Nanobody variants against a plasmid stabilization protein

The target was a plasmid stabilization protein from Betaproteobacteria: MRVRFLEVARQEIAEAAEYYAAISPKLGQAFKWELRQMLRRVATMPTAWPPAGEGTRKCLMSRFPYLVIYAPLPDEVLVLTVGHQHRQPGYWRDRLAALKQ

The starting nanobody, numbered sequentially rather than by an antibody scheme, was: EVQLVESGGGLVRAGGSLRLSCAASLRTFDYLAITMGWFRQDPGKEREFVAAIPLNGDFESYPDSVKGRFTISKDNARNAVYLQMNNLKPEDTAVYYCAVFVGHLGGRPFERYWGQGTQVTVSS

Predicted structure:
């Protein structure tokens, strides 16, 4: 199943990866590798992760303080955010409403 | 502003152990990402990365030169990290700096804060 990202989610990934890579290259590589493995599993089993409301699901990263919110759609998985777990709960909901327009 | 307090350096014979400690005074909760770690520096050289860990994560990062001998750990309640250094070698002699790296929303440059350093000396 195809994985698609909102532009803002791609920007969040790039910012997180740059932050960790600036500390050490291995830390940046580890962040990206874990995210890639998580997204592979989401694409294979889109309904295996807990619901986060409004047709979305939430994956917590195991080694990093980030989460992924995604919507399983008929032919793809749409990633709405890759964000730090301490952000305000539900901050991504405006992104889903904007897409329904 | 972040303030860092380091301790635990000293003189030790090769093969020995030391434990470094660092506590961070974090003023606010508006930082998105906080990672703490250790760097070391020989006179006349750039600081070398030694270890890092995200405060709310558990991925420990090390260069090959210390992997298996050094272990970083953390205490989130105190915003503190520790570096357990085992099987020390003369080449581990350096000033060790605690560091805090804070990330922000919106692609702004992350900020980095350094302690004053603590000397570790390993005699042969």
């Amino acid at each position: 199943m195809r994985v698609r990202f909102l532009e803002v989610a791609r920007q969040e990934i790039a910012e997180a990866a740059e932050y960790y890579a600036a500390i050490s290259p291995k830390l940046g590589q580890a962040f990206k590798w874990e995210l890639r493995q998580m997204l592979r599993r989401v694409a294979t089993m889109p309904t295996a992760w807990p619901p986060a409301g409004e047709g979305t699901r939430k994956c917590l990263m195991s080694r990093f303080p980030y989460l992924v919110i995604y919507a399983p759609l008929p032919d793809e998985v749409l990633v709405l955010t890759v964000g730090h777990q301490h952000r305000q709960p539900g901050y991504w909901r405006d992104r889903l409403a904007a897409l329904k327009q | 502003e972040v303030q860092l307090v380091e301790s635990g350096g000293g003189l030790v014979r090769a093969g020995g152990s030391l434990r470094l400690s660092c506590a961070a005074s974090l003023r606010t909760f508006d930082y998105l990402a906080i990672t703490m770690g250790w760097f070391r520096q020989d006179p006349g050289k750039e600081r070398e990365f030694v270890a890092a860990i995200p405060l709310n994560g558990d991925f420990e990062s090390y260069p090959d030169s210390v992997k298996g001998r050094f272990t970083i750990s953390k205490d989130n309640a105190r915003n503190a990290v520790y570096l357990q250094m085992n099987n020390l070698k003369p080449e581990d002699t350096a000033v060790y700096y605690c560091a805090v790296f804070v990330g922000h929303l919106g692609g702004r440059p992350f900020e980095r804060y350094w302690g004053q350093g603590t000397q570790v000396t390993v005699s042969s």

None of these binders was made or assayed, so every structure and outcome is a computed prediction.

The first variant combined T35V, F59I and G103W, and ranked far lower than the starting design. Binder T35 in CDR1 had hydrogen bonded to target Y19 and rested against I23. F59 in CDR2 had covered target L27, A30, R63 and F64, while G103 in CDR3 had only grazed Y19. The mutations removed a hydroxyl, took away one aromatic side chain and added another elsewhere. The model could not place the variant reliably, and no single mutation could be blamed.

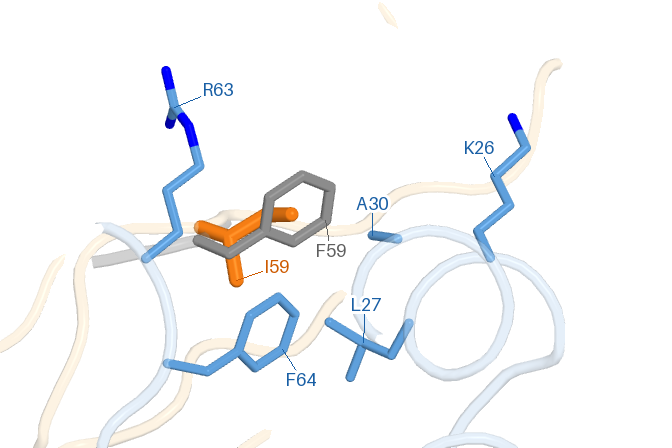
F59I is shown with target L27, A30, R63 and F64, with the old side chain in gray, the new one in orange and target residues in blue. Throughout, dashed lines are the polar contacts of just the one model drawn; a bond that most other predictions lack is treated as absent in the text.

G57Q, S61N and V102R together were expected to hurt the starting design badly. Binder S61 in CDR2 had made a hydrogen bond to target S24 and touched L27, whereas binder G57 and V102 had made only marginal contact. All three replacements were larger, so crowding was a possible cause, but there was no dependable complex in which to check.

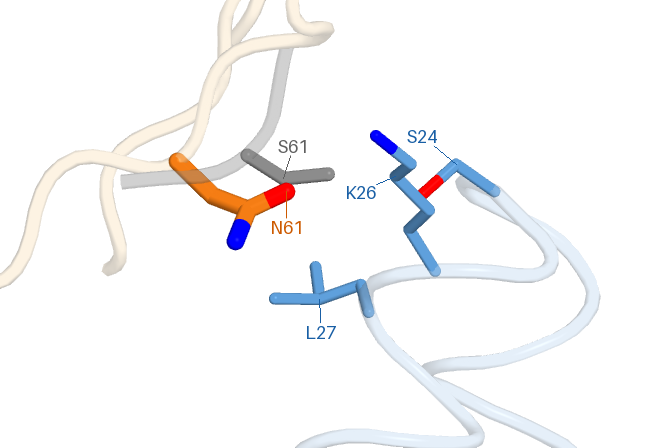
S61N is shown with target S24, K26 and L27.

S61F alone ranked lower than the starting design. The phenylalanine gave up the hydrogen bond to target S24 and lay against L27, R63 and F64, and the nanobody shifted. Framework residues F39 and F49 reached target I23, but binder A33 lost its backbone hydrogen bond to target Y19, and binder P54 and N56 came away from target F64 and P65, respectively. The new packing apparently did not repay the disruption.

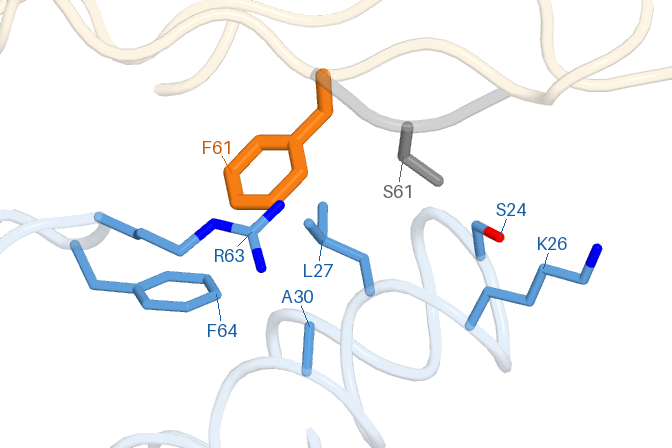
S61F is shown with target S24, L27, R63 and F64.

F59Y outperformed the starting design in silico and became the running best. The tyrosine covered the same target residues as the phenylalanine, L27, A30, R63 and F64, although the main-chain hydrogen bond with R63 was not seen in this model. An aromatic ring suits that patch of nonpolar side chains and arginine stem. The added hydroxyl had no evident partner, so the contacts did not explain the gain.

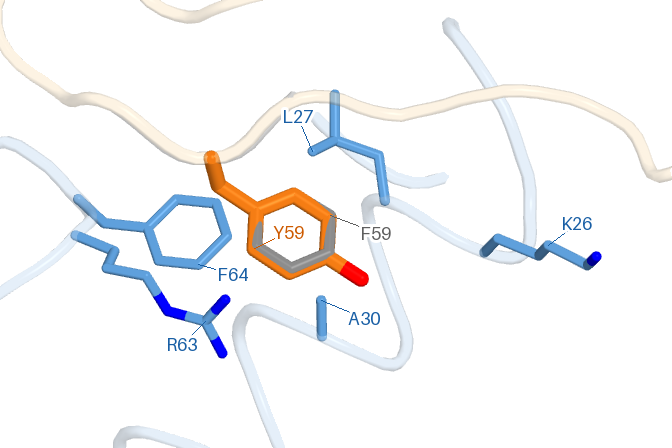
F59Y is shown with target L27, A30, R63 and F64.

With G103I and L105Y added to the running best, the predicted effect was negative. In CDR3, I103 reached target Y19 and H84, where glycine had offered almost nothing, and binder L32 also gained packing against H84. Y105 exchanged the leucine's contact with target R87 for a hydrogen bond to the backbone of H86. These apparent gains gave no clear reason for the decline.

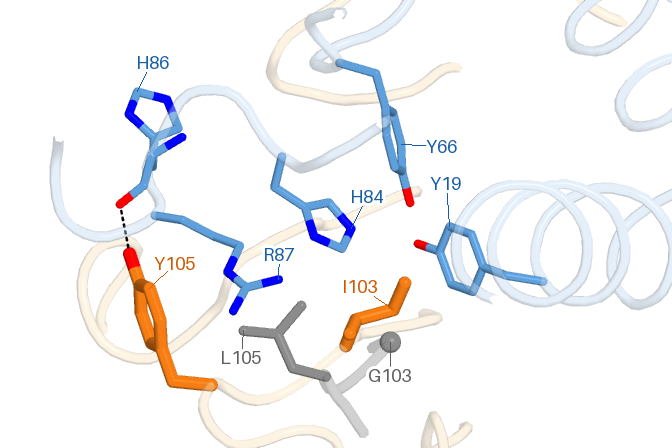
G103I and L105Y are shown with target Y19, H84, H86 and R87.

A variant carrying A33S, T35I and Y59L was far less likely to bind than the running best, by the model. Binder A33 and T35 had both engaged target Y19, and binder Y59 had covered the patch around target L27 and F64. No trustworthy binding position emerged. Losing the threonine hydroxyl or the tyrosine ring could have been responsible, as could the added polarity at 33.

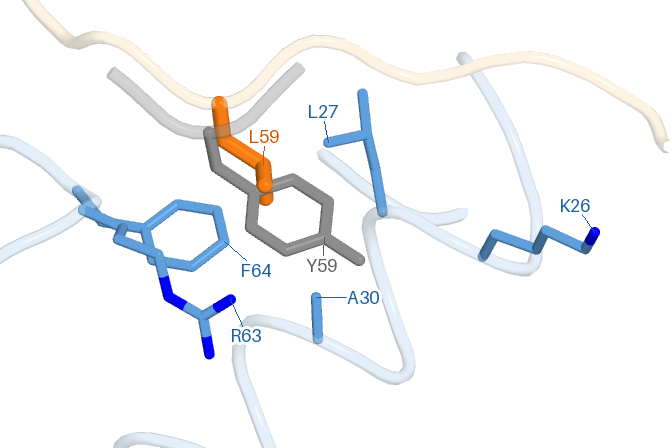
Y59L is shown with target L27, A30, R63 and F64.

G103Y by itself underperformed the running best in silico. The new tyrosine lay against target Y19, which the glycine had only skimmed. The contacts showed no loss to account for the result. The ring may have fitted awkwardly, or CDR3 may have paid a price for giving up a flexible glycine that this contact did not cover.

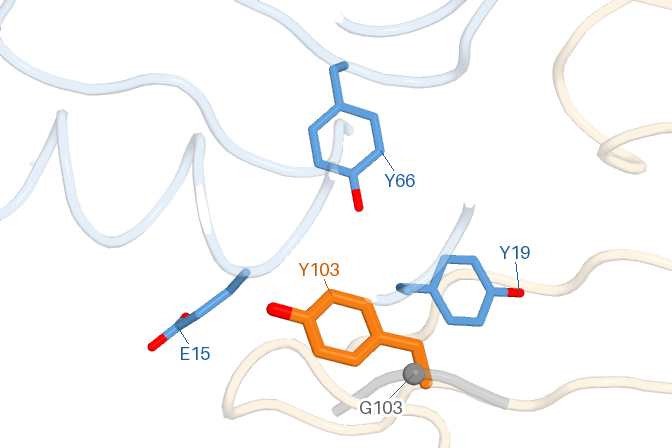
G103Y is shown with target E15, Y19 and Y66.

L32I with N56T ranked far below the running best. Binder residue 32 kept its backbone hydrogen bond to target H84, but its packing moved from R87 to H84. At binder position 56, threonine stayed against target P65 and met H86 without the asparagine's hydrogen bond. Both new side chains branch close to the backbone and might have strained their loops, but the modest contact changes did not explain so large a drop.

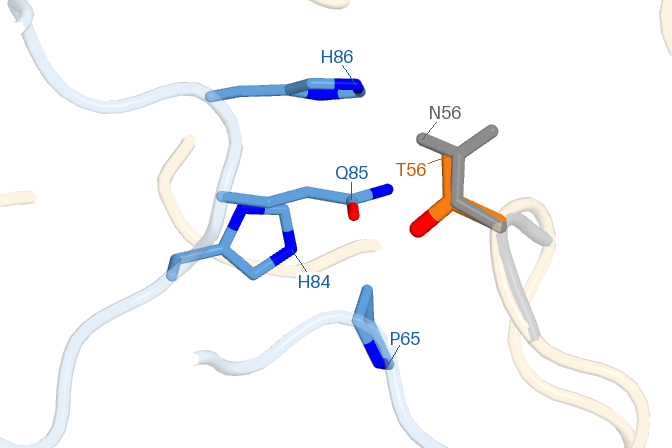
N56T is shown with target P65, H84, Q85 and H86.

For I34M and Y59G, the predicted effect was strongly negative. Binder I34 had hardly met target Y19, whereas binder Y59 had spread across target L27, A30, R63 and F64. Glycine left no side chain to cover that surface, and the model found no convincing complex. The missing ring seemed the likelier cause, though the methionine was not tried separately.

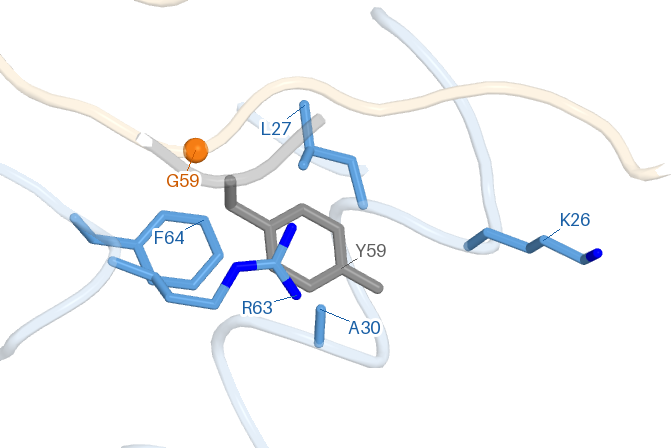
Y59G is shown with target L27, A30, R63 and F64.

The single mutation F101G was expected to hurt severely. F101 in CDR3 had pressed against target Y19 and I23 while making a backbone hydrogen bond to Y19. With glycine there, the nanobody's placement became uncertain. The ring probably supplied important nonpolar contact with the target helix, and may also have helped hold CDR3 in shape.

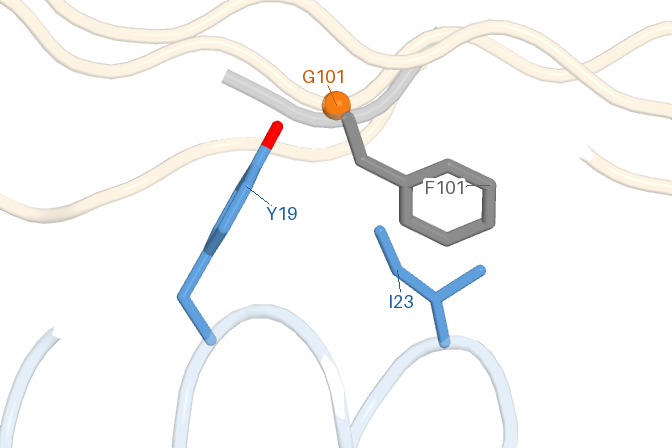
F101G is shown with target Y19 and I23, with the variant overlaid on the earlier design's pose.

N56F and L105G together ranked higher, and both joined F59Y in the running best. F56 in CDR2 kept the contact with target P65 and replaced the hydrogen bond to H86 with packing, a reasonable role for an aromatic ring beside proline and histidine. Binder G105 lost the leucine's contact with target R87 and only brushed E15, but its neighbour G106 gained a backbone hydrogen bond to E15. The benefit could have come from the ring, a more flexible CDR3, or both.

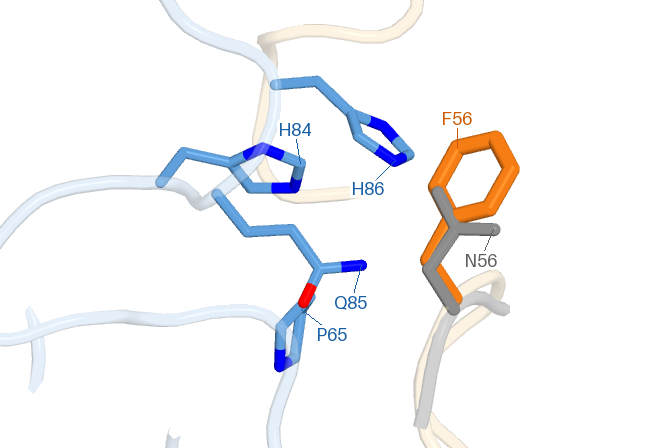
N56F is shown with target P65, H84, Q85 and H86.

T35A left the nanobody far less likely to bind, by the model. Binder T35 had hydrogen bonded to target Y19 through both backbone and side chain, and had touched I23. Alanine lacks threonine's hydroxyl and branching methyl, and that small deletion was enough to leave the complex without a reliable prediction. This suggested a closely fitted site that used both the polar and nonpolar parts of threonine.

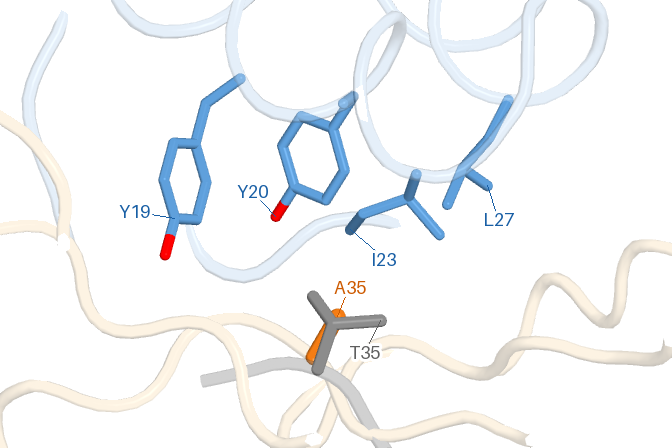
T35A is shown with target Y19, Y20, I23 and L27.

A33V, D58N and G103L jointly outperformed the running best in silico, and all three were carried forward. Binder V33 lost the alanine's backbone hydrogen bond to target Y19 but extended its packing from Y19 to Y66 and H84. Binder L103 settled against target E15 and Y19. Binder N58 gave up a salt bridge and a backbone hydrogen bond to target R63, while keeping its packing and the bond between the two main chains. Fuller nonpolar coverage around Y19 plausibly outweighed the polar losses, but the individual contributions were not separated.

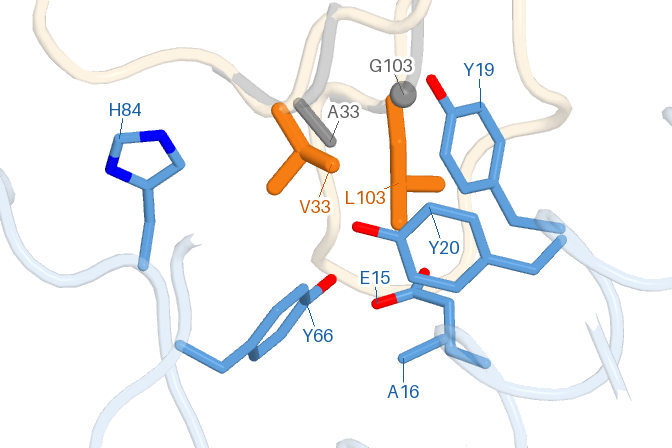
A33V and G103L are shown with target E15, Y19, Y66 and H84.

Three adjacent CDR3 mutations, F101N, V102P and L103Y, ranked far lower than the new running best. N101 still met target Y19 and I23 and kept its backbone hydrogen bond, though with a smaller, polar side chain. Binder P102 had no consistent contact where valine had grazed target Y19, and binder Y103 kept Y19 but lost E15. Extra packing by binder L32 and F56 did not compensate. Poorer nonpolar coverage and a loop constrained by proline were both plausible causes.

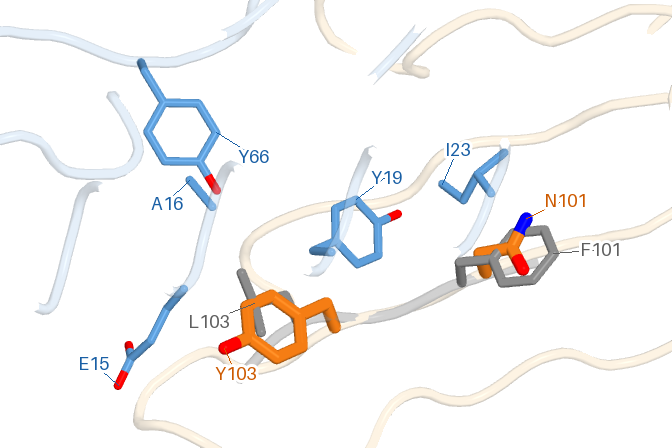
F101N and L103Y are shown with target E15, Y19, I23 and Y66.

Pairing T35F with P54L had a large negative predicted effect. Phenylalanine put a bulky ring where binder T35 had hydrogen bonded to target Y19. Leucine replaced a rigid CDR2 proline that had sat against target F64 and P65. The model could not settle on a binding arrangement. That agreed with the sensitivity of position 35 seen in T35A, and left the effect of P54L itself unknown.

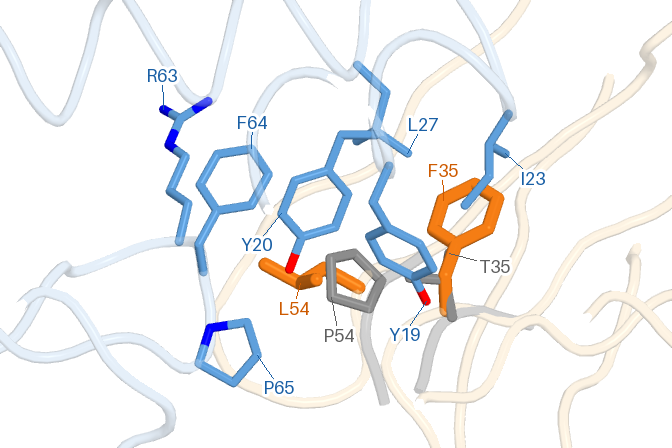
T35F and P54L are shown with target Y19, I23, F64 and P65, with the variant overlaid on the earlier design's pose.

T35W and Y59I greatly underperformed the running best in silico. Tryptophan was probably too large for the threonine's place beside target Y19 and I23. Isoleucine lacked the flat face that binder Y59 had presented to target L27, A30, R63 and F64. With both patches altered and no credible complex predicted, the damage could not be divided between them.

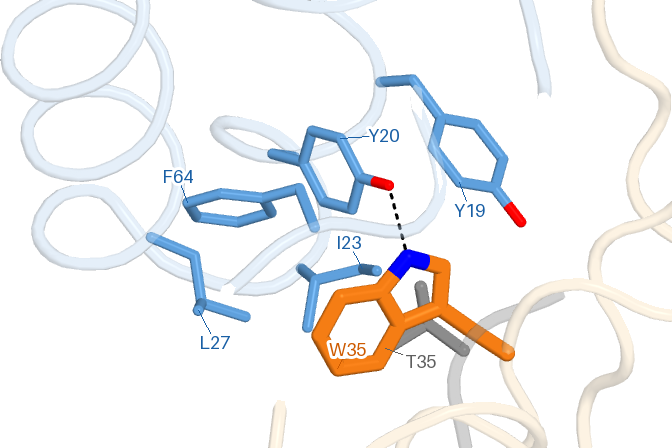
T35W is shown with target Y19, Y20, I23, L27 and F64.

The combination of L32G, G57L and V102I was expected to hurt. Binder G32 lost the backbone hydrogen bond to target H84, and binder I102 remained as marginal at target Y19 as the valine had been. L57 in CDR2 gained packing against target R63, F64 and P65. However, binder P54 lost target F64, and binder N58 lost both its packing and its main-chain hydrogen bond with target R63. The leucine appeared to win its contacts at its neighbours' expense.

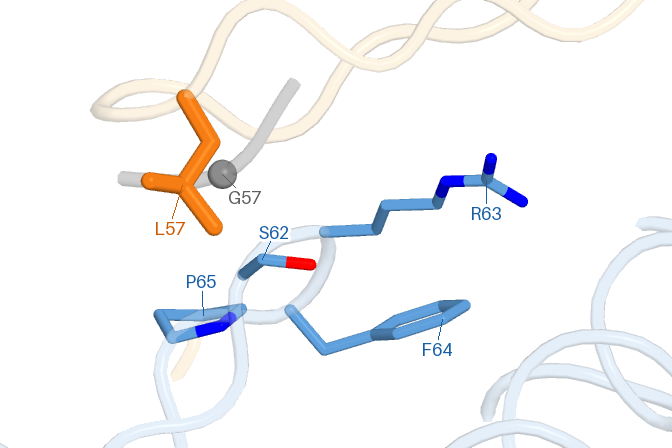
G57L is shown with target S62, R63, F64 and P65.

G57L combined with Y59W ranked far lower than the running best. Binder G57 had lain lightly beside target R63 and F64, while binder Y59 had covered those residues along with L27 and A30 and bonded to the R63 main chain. The variant's position on the target could not be predicted with confidence. Enlarging both residues may have overfilled this part of the interface, even though position 59 stayed aromatic.

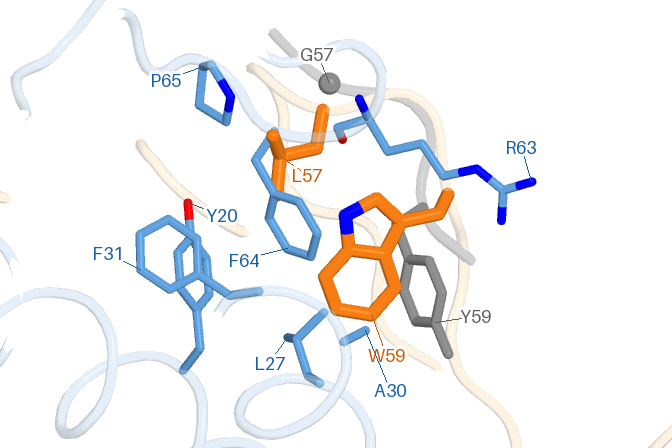
Y59W and G57L are shown with target L27, A30, R63, F64 and P65, with the variant overlaid on the earlier design's pose.

With D30N, F101L and F110H, the nanobody was much less likely to bind than the running best, by the model. Binder D30 had made a backbone hydrogen bond to target H86. In CDR3, F101 had rested on target Y19 and I23, and F110 on target Y19 and A22. No dependable complex was obtained. Exchanging both phenylalanines for smaller or more polar residues may have uncovered the helix, although D30N could also have contributed.

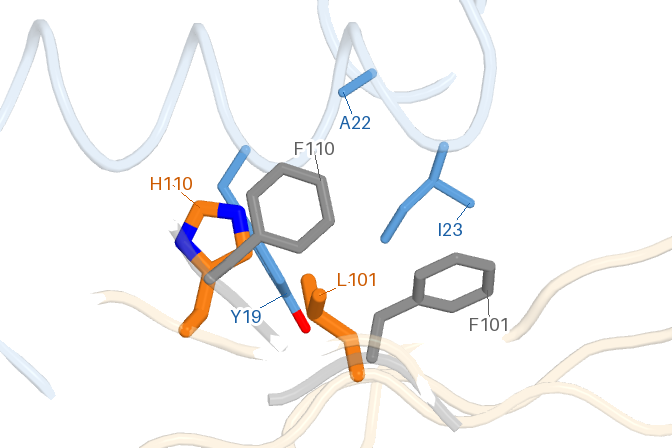
F101L and F110H are shown with target Y19, A22 and I23, with the variant overlaid on the earlier design's pose.

The best design overall carried A33V, N56F, D58N, F59Y, G103L and L105G. It ranked far higher than the starting nanobody, and its interface was predicted with confidence.

Its sequence was: EVQLVESGGGLVRAGGSLRLSCAASLRTFDYLVITMGWFRQDPGKEREFVAAIPLFGNYESYPDSVKGRFTISKDNARNAVYLQMNNLKPEDTAVYYCAVFVLHGGGRPFERYWGQGTQVTVSS

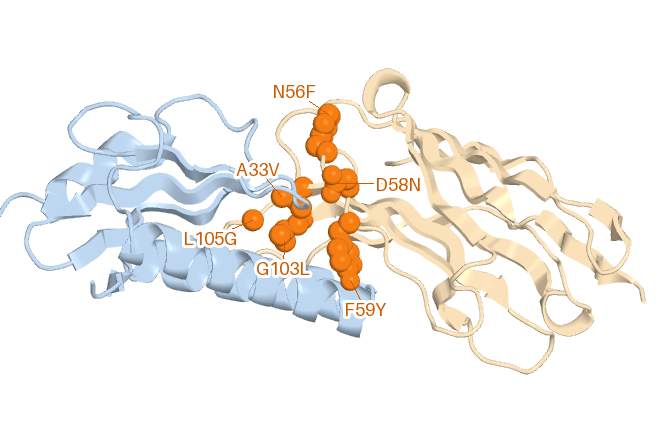
The whole final complex is shown with the target in pale blue, the binder in pale orange and the side chains that differ from the start as orange spheres.

The predictions favored a binder that enclosed target Y19 and the neighbouring helix surface at A22 and I23. The clearest requirements were threonine at binder position 35, offering a hydrogen bond and compact packing, and a large nonpolar side chain at 101, where phenylalanine fared best. Trimming either alone carried a large predicted penalty. Binder V33, L103 and F110 completed the enclosure, and a glycine-rich stretch of CDR3 offered backbone hydrogen bonds to target E15, though the support for these choices came from combined mutations.

At the second patch, formed by target L27, A30, R63 and F64, the predictions favored a single aromatic ring at binder position 59, with tyrosine ahead of phenylalanine. Small neighbours suited it, with glycine at 57 and a serine at 61 that hydrogen bonded to target S24. The best design kept its main-chain bonds to target R63 without a salt bridge from binder position 58. Nearby, it placed binder P54 against target F64 and P65 and binder F56 against target H86, while the CDR1 backbone bonded to target H84 and H86.

The changes to avoid, by these predictions, were replacing binder T35 or F101, removing the ring at 59, adding bulk at 57 or 61, and putting an aromatic residue at 103. Extra contacts alone were a poor guide, and added bulk was favored only in variants that left the main packing on both target patches in place.